Target, the ribonuclease VapC: MIIVDTTIWIDYFNGIRTLHTDWLDDQLTRQRLGLTDLILCEVLQGVRDDRQWQQLRRDLLKFEVFETGGINLAIAAAQNYRRLRRQGLTIRATIDGLIATFCLLSGYELLHNDRDYDAFESALGLKVIHP

Starting binder, a nanobody (VHH): QVQLVESGGGLVQPGGSLRLSCAASGFDLSFFHMTWVRQAPGKGPEWIAVIFALGSIERTDSTKGRFTISRDNAKNTLYLQMTSLKPEDTALYYCAKLRLRDGSPHYRGPGTQVTVSS

A model of the two together, with the target as the first chain:
Amino acid sequence: MIIVDTTIWIDYFNGIRTLHTDWLDDQLTRQRLGLTDLILCEVLQGVRDDRQWQQLRRDLLKFEVFETGGINLAIAAAQNYRRLRRQGLTIRATIDGLIATFCLLSGYELLHNDRDYDAFESALGLKVIHP
Amino acid sequence: QVQLVESGGGLVQPGGSLRLSCAASGFDLSFFHMTWVRQAPGKGPEWIAVIFALGSIERTDSTKGRFTISRDNAKNTLYLQMTSLKPEDTALYYCAKLRLRDGSPHYRGPGTQVTVSS
Repeated sequence: MIIVDTTIWIDYFNGIRTLHTDWLDDQLTRQRLGLTDLILCEVLQGVRDDRQWQQLRRDLLKFEVFETGGINLAIAAAQNYRRLRRQGLTIRATIDGLIATFCLLSGYELLHNDRDYDAFESALGLKVIHP
Repeated sequence: QVQLVESGGGLVQPGGSLRLSCAASGFDLSFFHMTWVRQAPGKGPEWIAVIFALGSIERTDSTKGRFTISRDNAKNTLYLQMTSLKPEDTALYYCAKLRLRDGSPHYRGPGTQVTVSS
């Protein structure tokens, strides 16, 4: 399972060509791809046109969407933030910590282009797709 | 399993109109960037138009205003509306999935012939 992060979904659907969107484009029919409910929220909140919003909602719901709420994930994400801080690594977004911790606990890979995830890869062993 | 099948070609007089259809199977059309390409006898392929997954459109300058790409996600079908047809529009027309990396067509169909002649 490969979790695709928010900005890559947005760039892909807008036809923006990056190493990450090229990888996603090549793998859409070949890989088991998914997203979290947090990523779904972030992608949809950025869409202003109602017709595009409805289409994107329908399209994203065809993938595996993981619910990431709950006490166990919250505690684990807080522990991971503290572990990284002790190593002098700062995570700016709580949502990134929740997504990364979900991938760590699930054994899932993450496709991202956000330097906030680099500490999770290097220090905690987050599996990352590098296009 | 991924297939694209074009239809709607034929013989048409100059100034006429034609609507090409591209039926997709094995994938959801709404998830992909789609393109129409034409190839005239003795010429290389010519990119005509693209519709991106979120619905934005780009068109080649040479056909701007005469050819319109669209899609119907419920029917999983791509369209090319052609108007004011000219003899130089005579070609094999095919649809394809656009590969973002290099803009090349992928999973193309066999095409439908359009012939513009009086």

The site on VapC is largely helical. It combines the aromatic residues Y12, F13 and F63, a short loop from G15 to R17, an acidic patch formed by D22, D25 and D26, and a helical stretch bearing Q52, Q55, L56, D59 and K62. Residues are numbered sequentially along each chain, not by an antibody scheme, and all mutations are in the binder. The structures and the changes in binding are computed, and none has been checked by experiment. The starting binder serves as the first running best.

## Trial 1: L98I

L98I alters a CDR3 leucine that only grazes target D25. With L98I, the binder is predicted to bind less avidly, and the mutation is dropped. No reliable pose is obtained. Branching close to the backbone may suit the loop poorly, but the contacts offer no explanation.

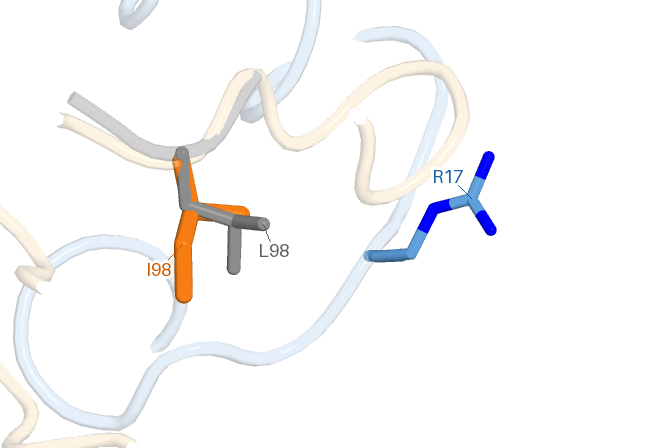
L98I near target R17, with the old side chain in gray, the new one in orange and the target in blue. Here and below, any dashes link polar atoms that lie close in one sampled model; some don't hold up in repeat predictions, and the text doesn't count them.

## Trial 2: F52Y

F52Y adds a hydroxyl to a CDR2 ring that lies against target G15. As a result, predicted affinity decreases, and F52 stays. The variant cannot be placed with confidence; possibly the hydroxyl finds neither room nor a partner beside the target loop.

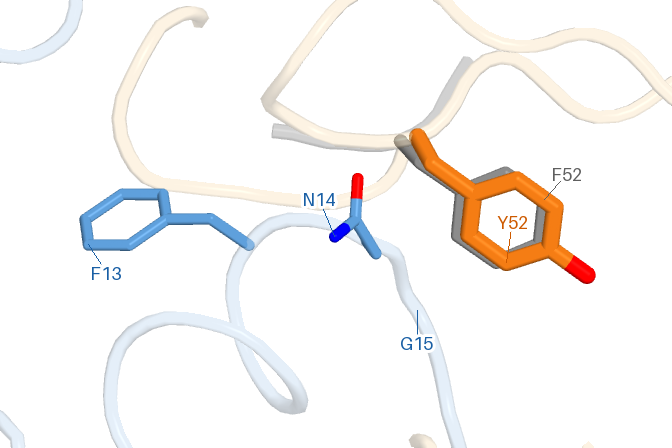
F52Y with target F13, N14 and G15.

## Trial 3: R101N

R101N replaces a CDR3 arginine that forms a salt bridge with target D26, rests on D22 and hydrogen-bonds to it through the binder backbone. The variant is expected to bind worse and is set aside. Its pose is uncertain, but a short, neutral asparagine probably cannot substitute for the charge pairing.

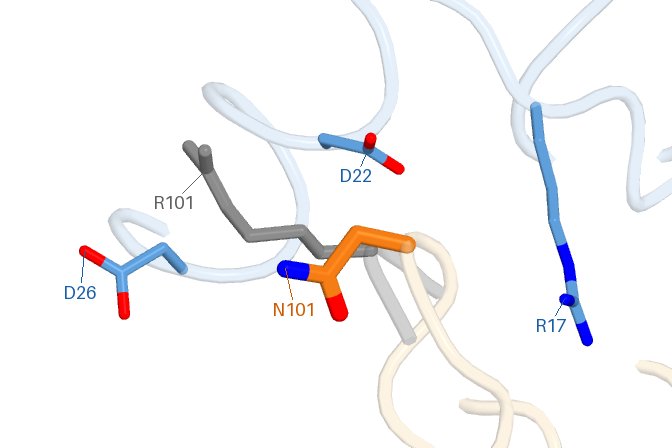
R101N with target R17, D22 and D26.

## Trial 4: L54K

L54K puts lysine in place of a CDR2 leucine that sits against target F13 and Q52. In this variant, the modelled interaction is strongly disfavoured, so L54 remains. No dependable pose emerges. A likely cause is the cost of burying a charge where leucine covers an aromatic ring.

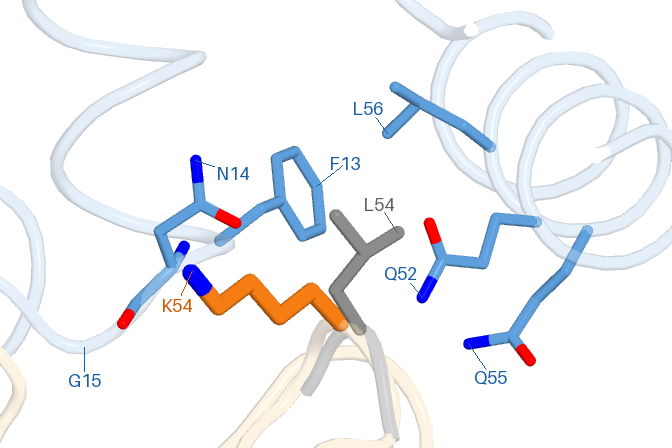
L54K laid onto the earlier design's pose, with target F13, Q52, Q55 and L56.

## Trial 5: F31L

F31L changes a CDR1 residue that contacts target F13, D59 and F63 and whose backbone hydrogen-bonds to Y12. The mutation greatly strengthens predicted binding, and the variant becomes the running best. L31 keeps these contacts and also reaches target K62, while binder S30 gains a hydrogen bond to K62. The smaller, more flexible hydrophobic side chain may let CDR1 settle better against the helix.

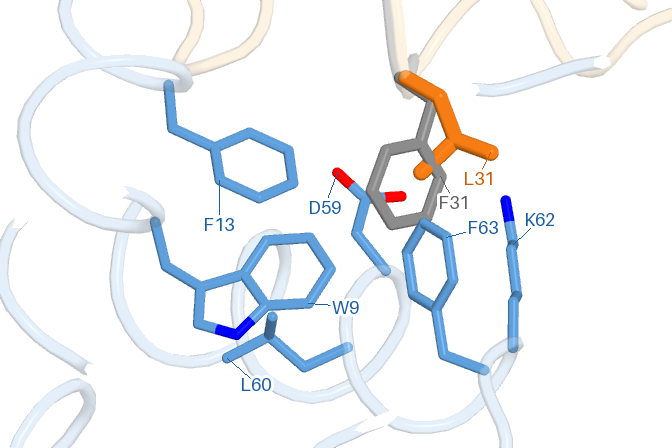
F31L with target F13, D59, K62 and F63.

## Trial 6: G103S

G103S adds a side chain at a CDR3 position with no persistent target contact. With G103S, the binder is expected to bind less avidly than the running best, and glycine is kept. Serine makes no lasting contact either, so the interface does not explain the result. The loop may need glycine's backbone freedom.

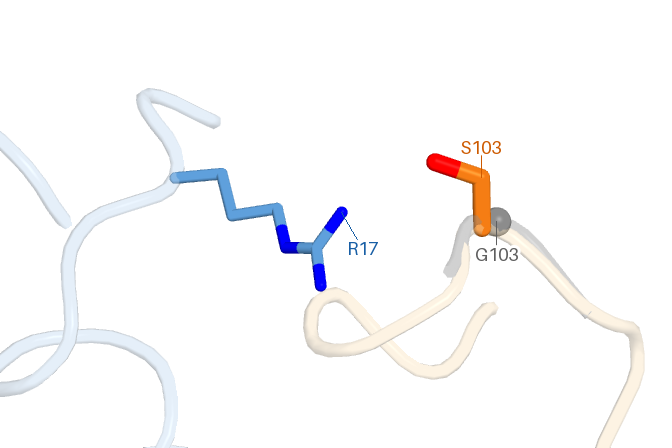
G103S with target R17.

## Trial 7: R99I

R99I removes a CDR3 arginine that only brushes target D25. As a result, computed affinity decreases sharply, and R99 is retained. The variant has no trustworthy pose. Despite its marginal contact, the arginine may supply useful attraction to the acidic patch.

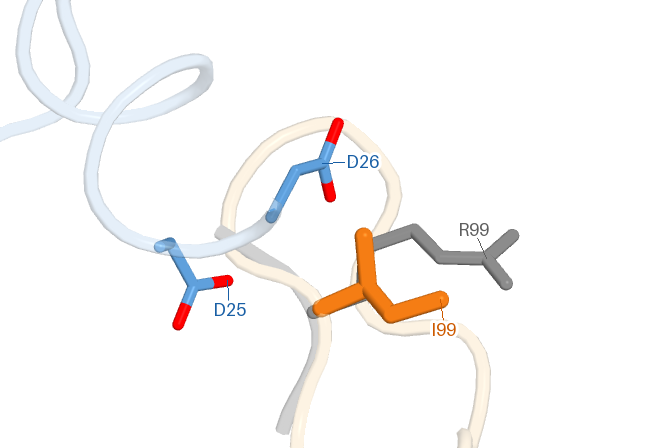
R99I with target D25 and D26.

## Trial 8: D28Y/E58I

D28Y/E58I replaces two acidic residues. D28 in CDR1 lies against target K62 and forms a salt bridge with it, whereas E58 in CDR2 has no stable contact. The variant is predicted to bind better and becomes the running best. Y28 rests on K62 without the salt bridge, I58 remains unengaged, and binder R99 gains a salt bridge to target D26. Tyrosine packing or reduced repulsion from the acidic target could contribute, but the effects of the two mutations cannot be separated.

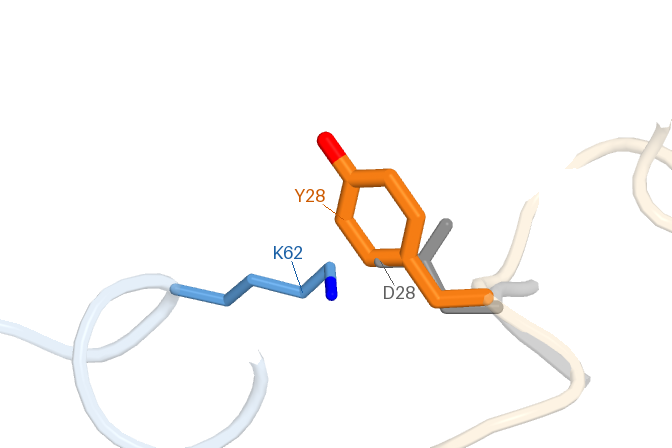
D28Y with target K62.

## Trial 9: L98Y

L98Y introduces an aromatic ring where the CDR3 leucine lightly touches target D25. The modelled interaction is favoured, and L98Y joins the running best. Y98 also scarcely contacts D25. Elsewhere, target Q55 gains a hydrogen bond from the backbone of binder A53 and loses one from binder N73. Since isoleucine fares worse here, an indirect effect of side-chain shape on the loop is plausible, though the contacts do not establish it.

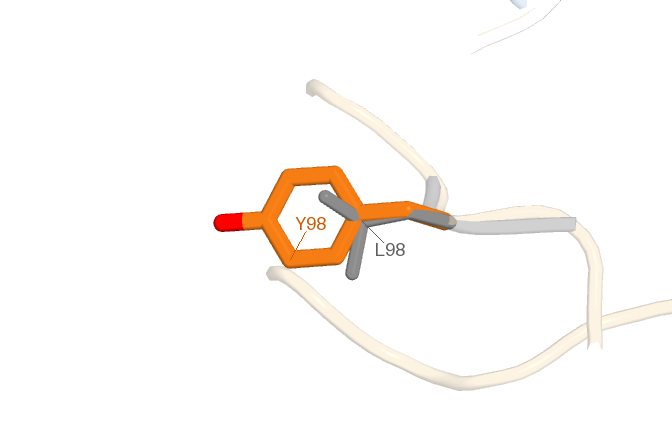
L98Y, with no target residue close enough to be drawn.

## Trial 10: S30A/L31F

S30A/L31F alters adjacent CDR1 residues. S30 hydrogen-bonds to target D59 and K62, and the L31 side chain contacts F13, D59 and F63. The pair weakens predicted binding and is not kept. A30 only skims F13 and D59, while F31 retains the backbone bond to target Y12 but leans on K62 and F63. Trial 5 suggests that phenylalanine is part of the cost, and losing the serine hydroxyl may add to it.

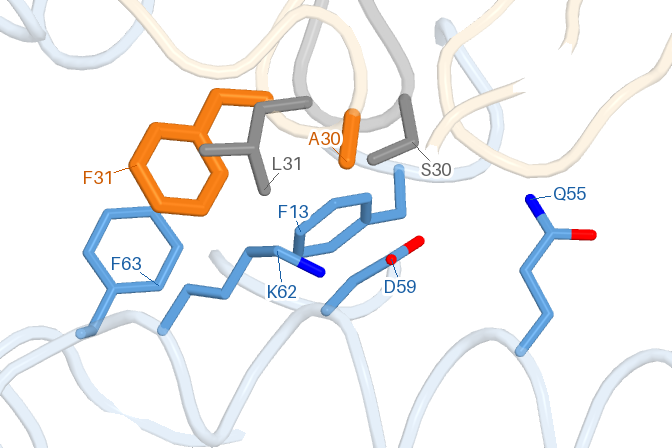
S30A/L31F with target F13, D59, K62 and F63.

## Trial 11: R101G

R101G removes the side chain that lies on target D22 and pairs with D26; the backbone here now hydrogen-bonds to target R17. With R101G, the binder is predicted to bind less avidly, so arginine stays. Only the backbone bond survives. Together with R101N, this suggests that the position needs a long, positively charged side chain.

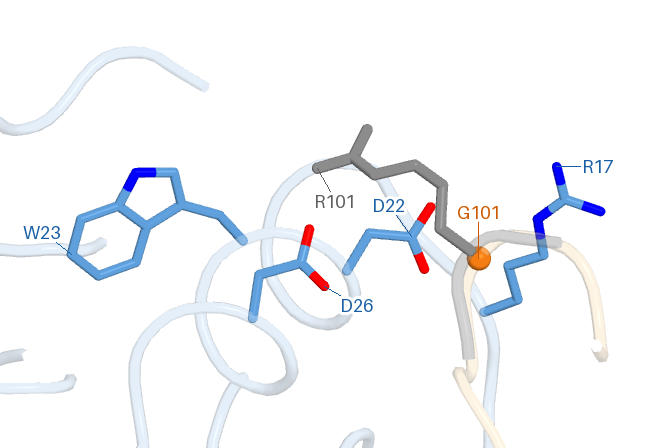
R101G with target R17, D22, W23 and D26.

## Trial 12: L31K

L31K places a charge at the CDR1 position that contacts target F13, D59 and F63. As a result, predicted affinity falls steeply, and L31 is retained. No reliable pose is found. Although D59 is nearby, the two phenylalanines probably make this spot too nonpolar for lysine.

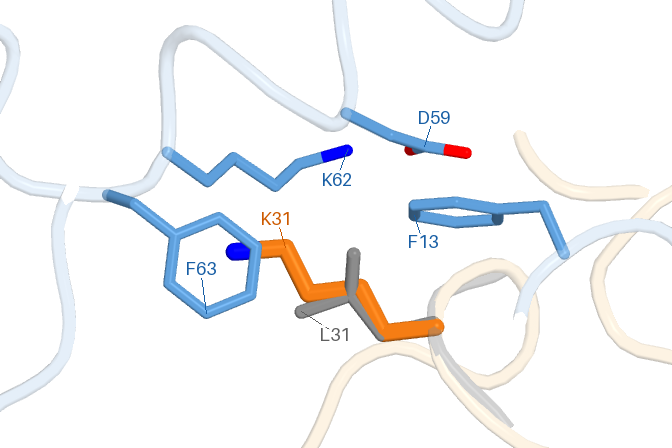
L31K laid onto the earlier design's pose, with target F13, D59, K62 and F63.

## Trial 13: L100D

L100D replaces a CDR3 leucine that nestles among target G15, R17, T21 and D25, with its backbone hydrogen-bonded to D25. The variant is expected to bind far worse and is discarded. D100 merely grazes R17. The backbone bonds from binder A53, L54 and R101 to target Q55, F13 and R17, respectively, are lost, although binder N73 and K97 gain bonds to Q55 and the D25 backbone. Lost hydrophobic packing and repulsion from the acidic patch probably shift the binder as a whole.

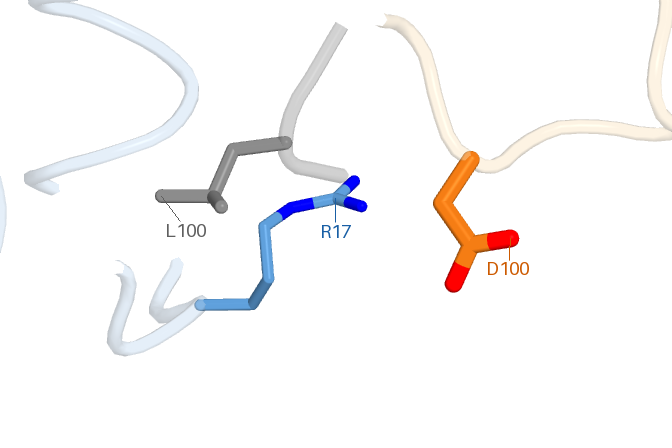
L100D with target R17, the old binder laid onto the new pose.

## Trial 14: H33M

H33M changes a CDR1 histidine that sits against target Y12 and F13 and hydrogen-bonds to the Y12 backbone. In this variant, the computed interaction is strongly disfavoured, and H33 stays. The pose is uncertain. Methionine offers neither a flat ring nor a side-chain hydrogen-bond donor, which may account for the loss.

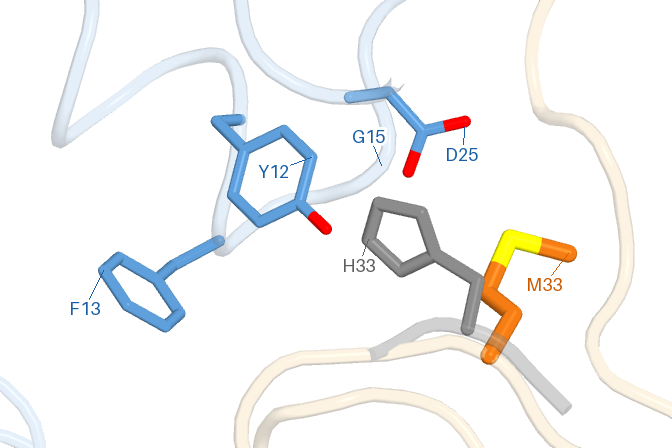
H33M with target Y12, F13, G15 and D25.

## Trial 15: S30G/L100I

S30G/L100I removes the hydroxyl that bonds to target D59 and K62 and reshapes the leucine lying against G15, R17, T21 and D25. The combination greatly weakens predicted binding, leaving the running best unchanged. The variant cannot be placed reliably. Lost hydrogen bonds, a looser CDR1 or a poor fit of isoleucine could each contribute, and neither mutation is tested alone.

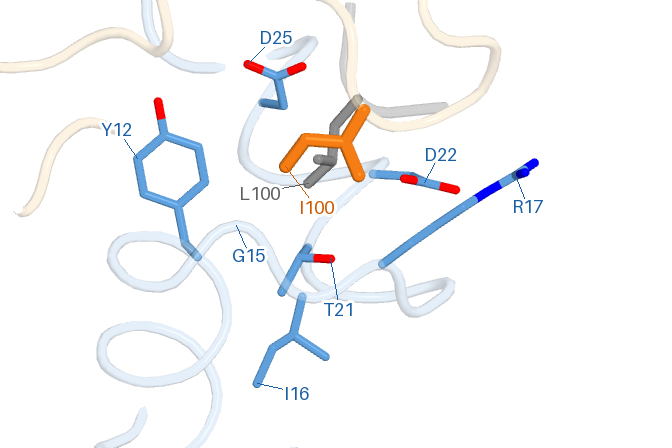
L100I with target G15, R17, T21 and D25.

## Trial 16: H33G

H33G deletes the ring that contacts target Y12 and F13 and bonds to the Y12 backbone. With H33G, the binder is expected to bind far less avidly, and histidine is kept. G33 has no persistent contact. Binder F52 loses its contact with target G15, and the hydrogen bond to target Q55 passes from binder A53 to N73. Taken with H33M, this suggests that histidine supplies a specific polar anchor and may also help position CDR2.

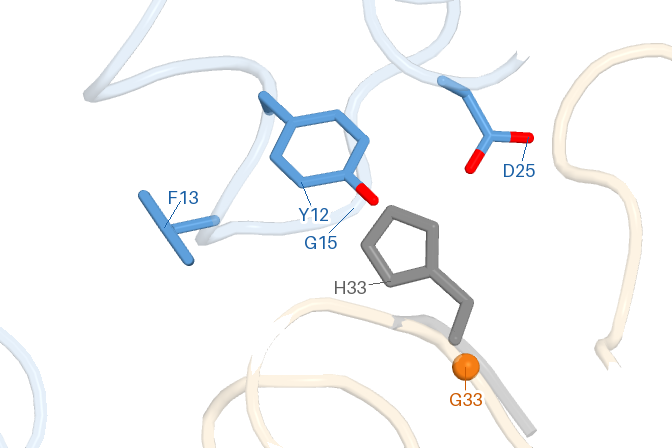
H33G with target Y12, F13, G15 and D25.

## Overall best design

The best design is the trial 9 variant, D28Y/F31L/E58I/L98Y, which is predicted to bind far better than the starting binder and has a confidently modelled interface.

Its sequence is: QVQLVESGGGLVQPGGSLRLSCAASGFYLSLFHMTWVRQAPGKGPEWIAVIFALGSIIRTDSTKGRFTISRDNAKNTLYLQMTSLKPEDTALYYCAKYRLRDGSPHYRGPGTQVTVSS

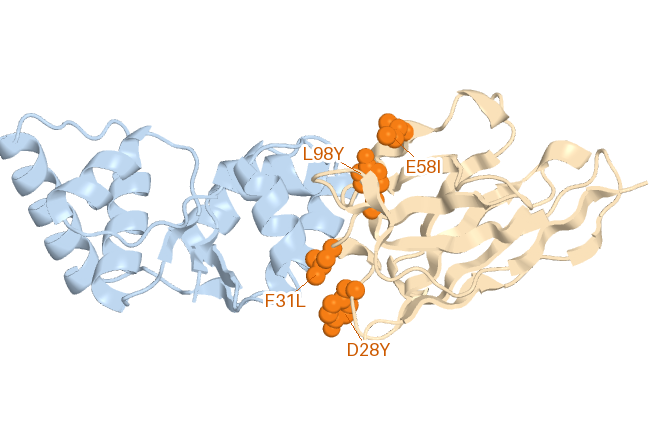
The final complex, with the target in pale blue, the binder in pale orange and the side chains that differ from the start as orange spheres.

## What the predictions favour

Around target Y12, F13 and F63, the predictions favour uncharged side chains of a particular shape: leucine at binder positions 31 and 54, and histidine at 33 to bond with the target backbone. Phenylalanine is preferred to tyrosine at binder position 52, against target G15. Binder S30 bonds to target D59 and K62, and Y28 rests on K62, although both positions are varied only in combination with others.

At the acidic patch, the favoured design presents positive charge, with binder K97 paired to target D25, and R99 and R101 to D26. Among them, binder L100 provides hydrophobic packing beside the target loop. Tyrosine at 98 and glycine at 103 are also preferred despite little or no direct contact.

The predictions argue most strongly against lysine at 31 or 54, aspartate at 100, isoleucine in place of R99, loss of the H33 ring, and the S30G/L100I pair. They also disfavour the bulkier phenylalanine at 31 and short, neutral residues at 101.